Side-chain changes in a minibinder against CowN

A phenylalanine on a helix of CowN, the bacterial N(2)-fixation sustaining protein, offered a broad aromatic face to a 94-residue minibinder. The site around it included a loop rich in prolines and acidic residues and a pair of cysteines at the end of the chain. Every structure here was predicted, and every binding outcome was computed from those structures rather than measured.

Target sequence: MDERLKGDTAIDRYVTFKGIDCDGNAARVMKLIEQYAVDERYASPFWDYFFNKRHPSSGPEPDDLFLIHTNINQIYDLFQSAEDEAALALLQWVEFNCC

Starting binder: GPSIILRARATPDGRVEVSVRLTSNLPRDIEDQVLAVYNAAKARLLAEVAAYAARGLLRPGDVFRWVETHRLRDAAGREVPLRVVRQIDVRPLQ

Here is the predicted structure of the unmutated complex.
């Protein structure tokens, strides 16, 4: 490939990663966290810390995978408390396929 | 001690999906240092994939692996070694 980073070849559409979208599924996990963590039933200082870490006023900014993996147990606890089996399955998928 | 493992599952033409394994329950006093190392390591890994693809070095089934140790400082001033692995796993095109 003489034209690196061109990005429009048929190969891009065939990448063996079809069905593996770590960034996209991590973003879906983050949306579910946002949905549940604003509910007063799940309020805690931890979620205040989590969202401040996601959007820091200064210092390095984490990607979604960093936040998910470093806080994985708290996210499992949240989705289990909400009894959201689809969210648990998605989180498990991210854990097993994106680590 | 804490560790970062970054794996790039790449095609020979340089398409990539990055996965990550991080130590859970990071102490908050080193978390920003770990994050800074993580961000730099991810950027370097992506650049390595692009460079290797451009040179035709990515053959199906190849594995490229780098291991480094970074020396962090906790709030007590103690040295905390951080192990960082960057790895490219080359997958066949479909």

The binder met CowN mainly with its second strand and first helix. On the strand, its Val20 formed a backbone hydrogen bond with target Cys98. Binder Leu22, Leu35 and Tyr38 gathered around that target phenylalanine, Phe66. Each mutant was built from, and compared with, the best design so far, which we will call the working design.

Together, L22F and K42H greatly weakened predicted binding. Binder Leu22 had rested against target Phe66 and His69, while Lys42, on the binder's helix, had formed a salt bridge with target Asp63. The mutant could not be placed reliably. Crowding by the new ring or loss of the positive charge could have been responsible.

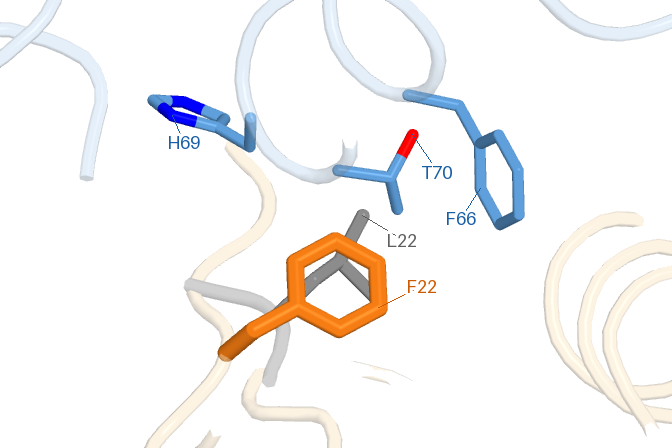
L22F laid onto the earlier pose, with the old side chain in gray, the new one in orange, and target Phe66, His69 and Thr70 in blue. Only one of the repeated predictions is pictured each time, with dashes for its possible hydrogen bonds; the description keeps to bonds found in a majority of the models.

With E31F and K42E, the modelled interaction suffered badly. Glu31, on the binder's helix, had hydrogen-bonded to target Tyr49 and paired with target Lys53. Phenylalanine could supply neither polar contact, and glutamate at binder position 42 would face the like charge of target Asp63. No dependable pose emerged, and the two effects could not be separated.

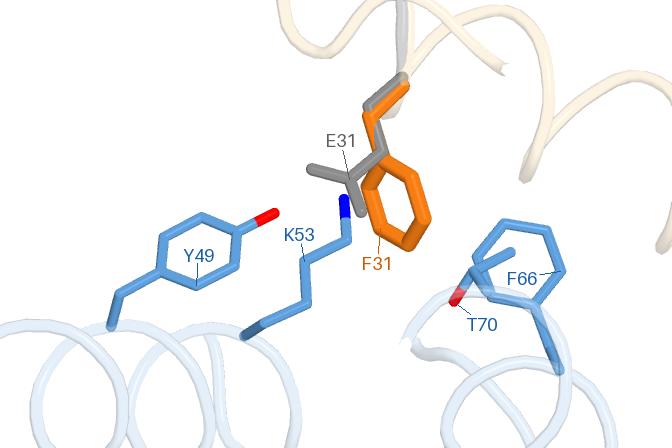
E31F laid onto the earlier pose, beside target Tyr49, Lys53, Phe66 and Thr70.

For S19D, the computed verdict was worse binding. Ser19, on the binder's second strand, had sat against target Cys98. Aspartate only grazed target Cys22, Asn97 and Cys98, and the binder shifted, its Val20 gaining a backbone hydrogen bond to target Cys99 and its Asp32 leaving target Pro60. A larger, charged group probably fitted poorly here.

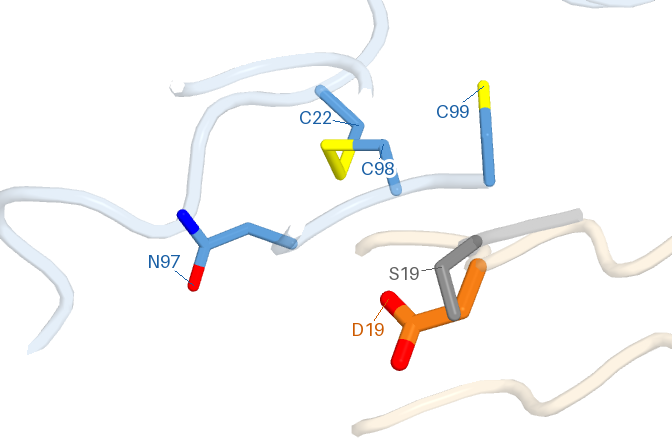
S19D near target Cys22, Asn97, Cys98 and Cys99.

For D13E, predicted binding came out about level with the working design. Neither acid made lasting contact with CowN from this binder loop, which may explain the tolerance, although the pose did move. Aspartate was retained.

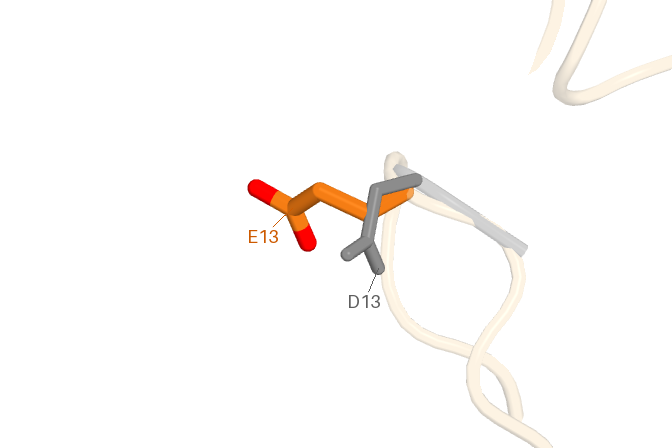
D13E, with the old binder laid onto the new pose and no target residue close enough to draw.

E17W with Y38I was predicted to make a far poorer binder. Glu17, on the binder's second strand, had lain against target Ile20, Asp21 and Cys22, hydrogen-bonding to the cysteine's backbone. Tyr38, on the binder's helix, had covered target Phe66 and hydrogen-bonded to target Asp63. Both polar groups were replaced, but without a trustworthy pose neither change could be singled out.

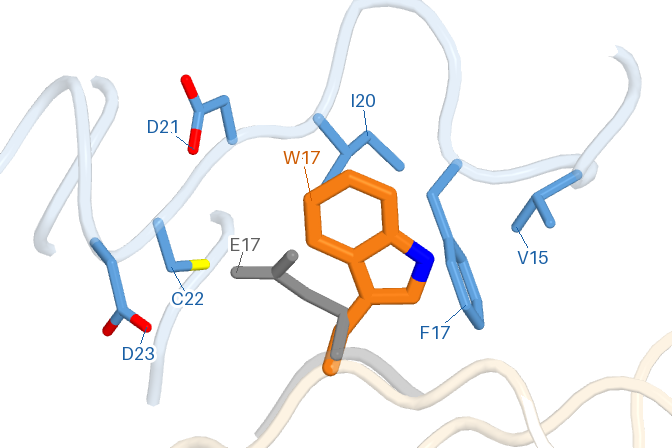
E17W laid onto the earlier pose, near target Phe17, Ile20, Asp21 and Cys22.

Y38F alone sharply weakened predicted binding. It kept the ring and removed only the hydroxyl that had bonded to target Asp63, yet the binder's placement became uncertain. That hydrogen bond therefore appeared to be an important anchor.

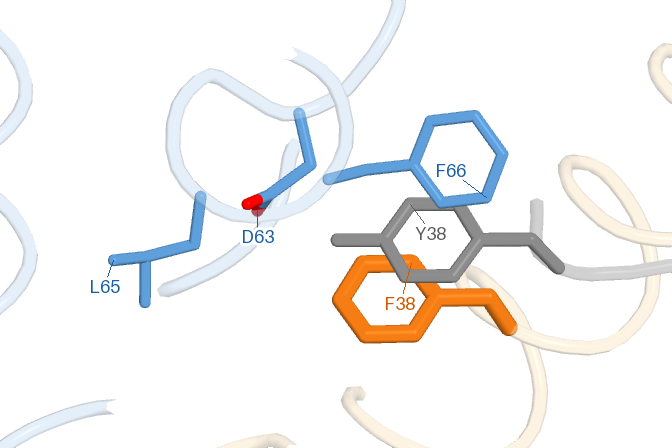
Y38F beside target Asp63, Leu65 and Phe66.

The computed interaction suffered with R9E. Arg9, on the binder's first strand, had touched target Phe17 and Ile20 and hydrogen-bonded to the backbone of target Asn97. Glutamate kept only the Phe17 contact, presumably because it was shorter and could not donate that bond. Binder Asp32 also lost touch with target Pro60.

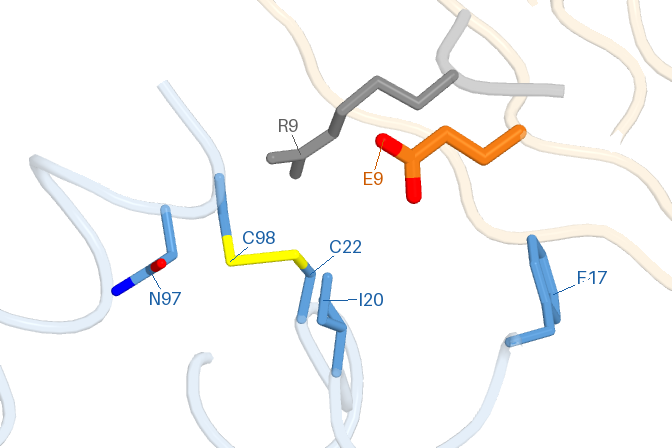
R9E near target Phe17, Ile20 and Asn97.

The verdict on R28E with Y38D was much worse predicted binding. Arg28, in a binder loop, had leaned on target Tyr49. Aspartate at binder position 38 removed the ring covering target Phe66 and would bring a negative charge toward target Asp63. Either change might have contributed, and the mutant had no convincing pose.

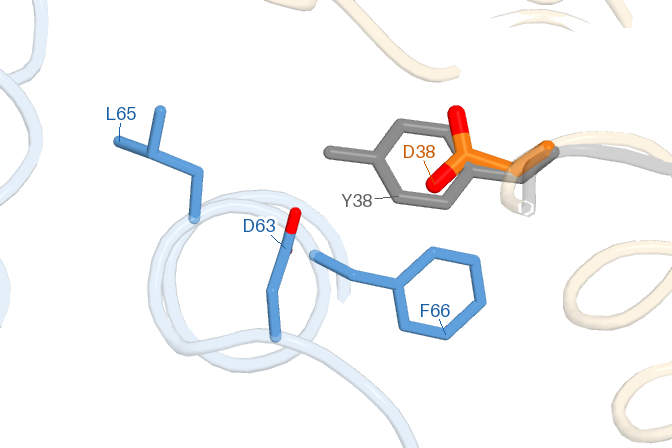
Y38D laid onto the earlier pose, beside target Asp63, Leu65 and Phe66.

For S24P with A36L, the result was a predicted gain over the working design. Ser24, in a binder loop, had brushed target His69, and proline lightly reached target Thr70 and Ile72 as well. On the binder's helix, Leu36 met target Pro60, as alanine had. Proline may have stiffened the loop, and leucine may have buried more nonpolar surface, but neither was tested alone. Both changes were carried forward.

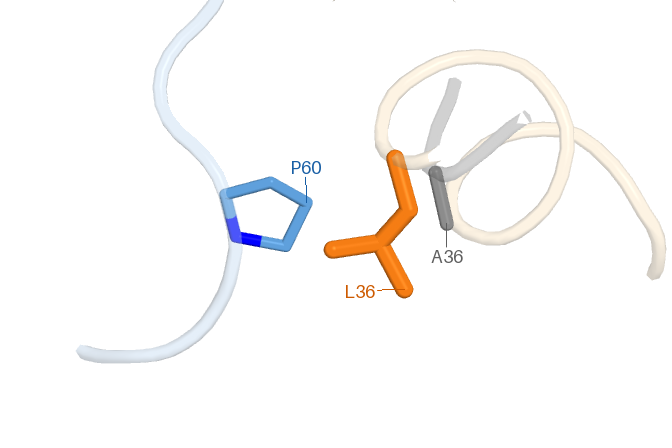
A36L beside target Pro60.

R28P was expected to give a far poorer binder. The binder's loop arginine had lain against target Tyr49, whereas proline made no sustained contact. Losing a long, cationic side chain beside an aromatic ring plausibly mattered, and proline may also have distorted the loop.

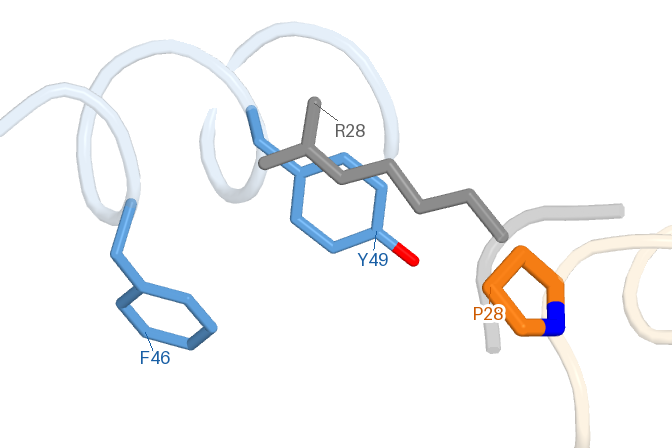
R28P with target Phe46 and Tyr49.

D13W with V16L weakened modelled binding. Binder position 13 still had no steady partner. Leu16, on the binder's second strand, reached target Phe17, which valine had not, and binder Val20 gained a backbone hydrogen bond to target His69. These added contacts did not explain the loss.

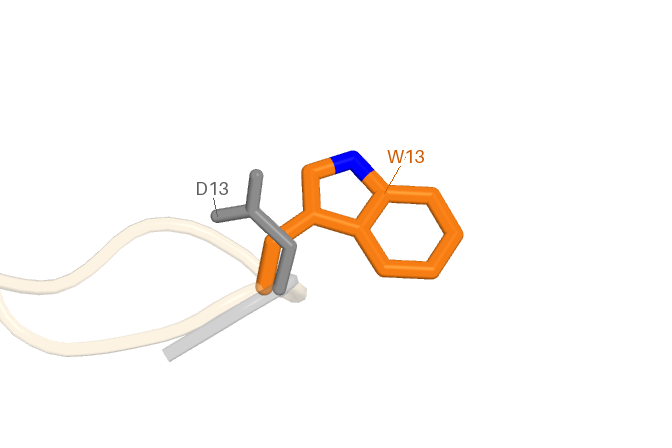
D13W, with the old binder laid onto the new pose and no target residue within drawing range.

The predicted interaction benefited from L35I. Leu35, on the binder's helix, had contacted target Pro60, Glu61, Pro62 and Phe66. Isoleucine gave up Glu61 but kept all three rings, and binder Ser19 gained contact with target Cys99. Branching closer to the backbone may have suited this nonpolar patch better. The change joined the working design.

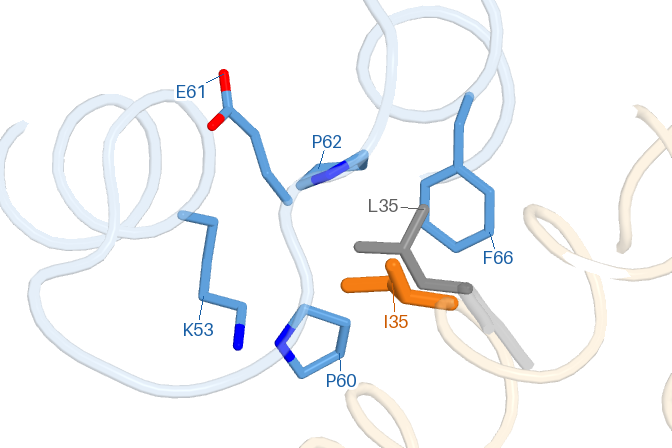
L35I among target Lys53, Pro60, Glu61, Pro62 and Phe66.

For Y38N, the computed verdict was weaker binding. Asparagine still touched target Phe66 but lost tyrosine's hydrogen bond and packing with target Asp63. Binder Leu22 gained a backbone hydrogen bond to target His69, while binder Ser19 and Val20 lost contact with target Cys99 and His69, respectively. Polarity without tyrosine's reach seemed insufficient.

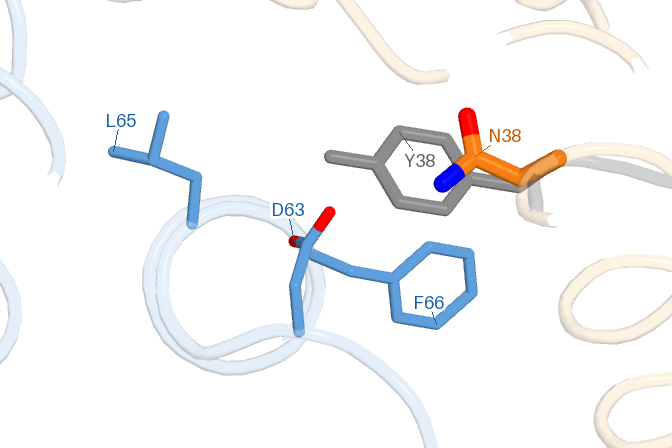
Y38N beside target Asp63, Leu65 and Phe66.

For D13Y with I35M, the result was a large predicted loss against the working design. Binder Tyr13 just reached target Arg4, and binder Met35 kept isoleucine's partners. Salt bridges appeared from binder Glu31 to target Lys53 and from binder Lys42 to target Asp23. However, binder Ser19, Val20 and Leu22 lost their respective contacts with target Cys99, His69 and Thr70. Looser strand packing may have outweighed the new bridges, though which change caused it remained unclear.

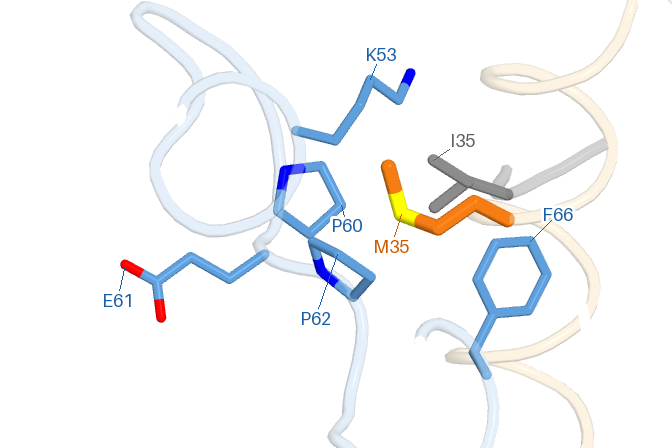
I35M among target Lys53, Pro60, Glu61, Pro62 and Phe66.

L22V was predicted to make a better binder. In the working design, this strand leucine had touched target Phe66, His69 and Thr70. Valine kept Phe66 and Thr70 and met His69 through a backbone hydrogen bond, while packing against that histidine passed from binder Val20 to binder Arg21. A smaller side chain well suited to strands may have let the backbone settle more favorably. The change was kept.

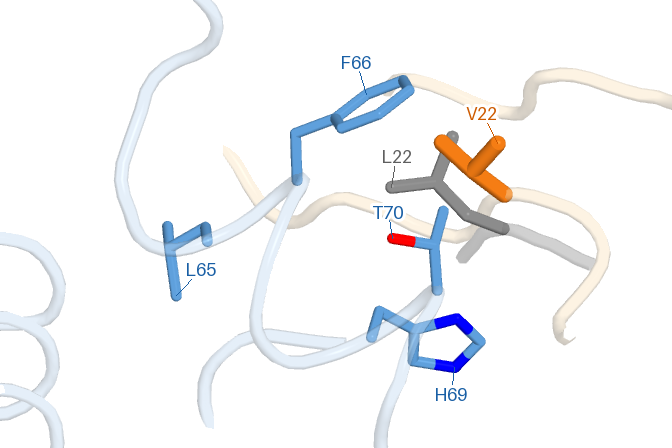
L22V near target Leu65, Phe66, His69 and Thr70.

E17L left predicted binding essentially unchanged. Leucine preserved the binder glutamate's packing against target Phe17, Ile20 and Cys22 but lost its hydrogen bond to the Cys22 backbone. Binder Ser19 also lost contact with target Cys98. Nonpolar packing perhaps made up the difference, and glutamate stayed.

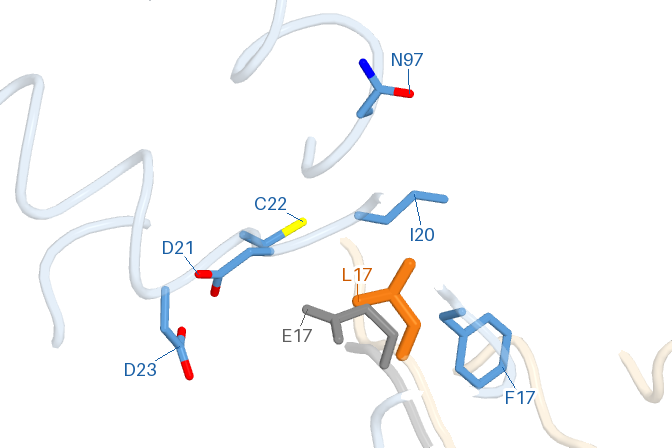
E17L near target Phe17, Ile20, Asp21 and Cys22.

The best design overall carried L22V, S24P, L35I and A36L. It was predicted to bind far better than the starting design, and its interface was modelled with confidence.

Final binder: GPSIILRARATPDGRVEVSVRVTPNLPRDIEDQVILVYNAAKARLLAEVAAYAARGLLRPGDVFRWVETHRLRDAAGREVPLRVVRQIDVRPLQ

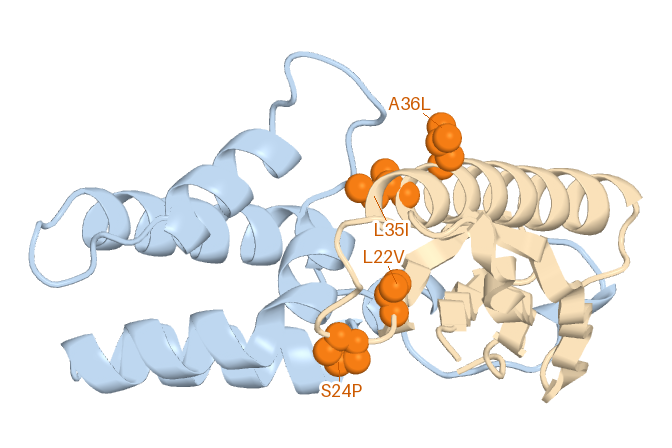
The whole final complex, with CowN in pale blue, the binder in pale orange, and side chains that differ from the start as orange spheres.

So what did CowN want from a binder? The predictions favored compact, branched nonpolar side chains around target Phe66, with valine at binder position 22 and isoleucine at 35. They also favored binder Pro24 and Leu36 as a pair, the leucine resting on target Pro60. At binder position 38 they preferred tyrosine, whose ring covered target Phe66 while its hydroxyl reached target Asp63. Along the strand that hydrogen-bonded to target Cys98 and His69, they favored a small serine at binder position 19 and accepted glutamate or leucine at 17.

Around this core, the predictions favored keeping binder Arg9 by target Asn97 and binder Arg28 against target Tyr49. Binder Glu31 and Lys42 also looked worth keeping, although they were changed only in double mutants. The changes they disfavored most clearly were an acid at binder position 9 or 19, proline at 28, and every tested replacement for the tyrosine at 38.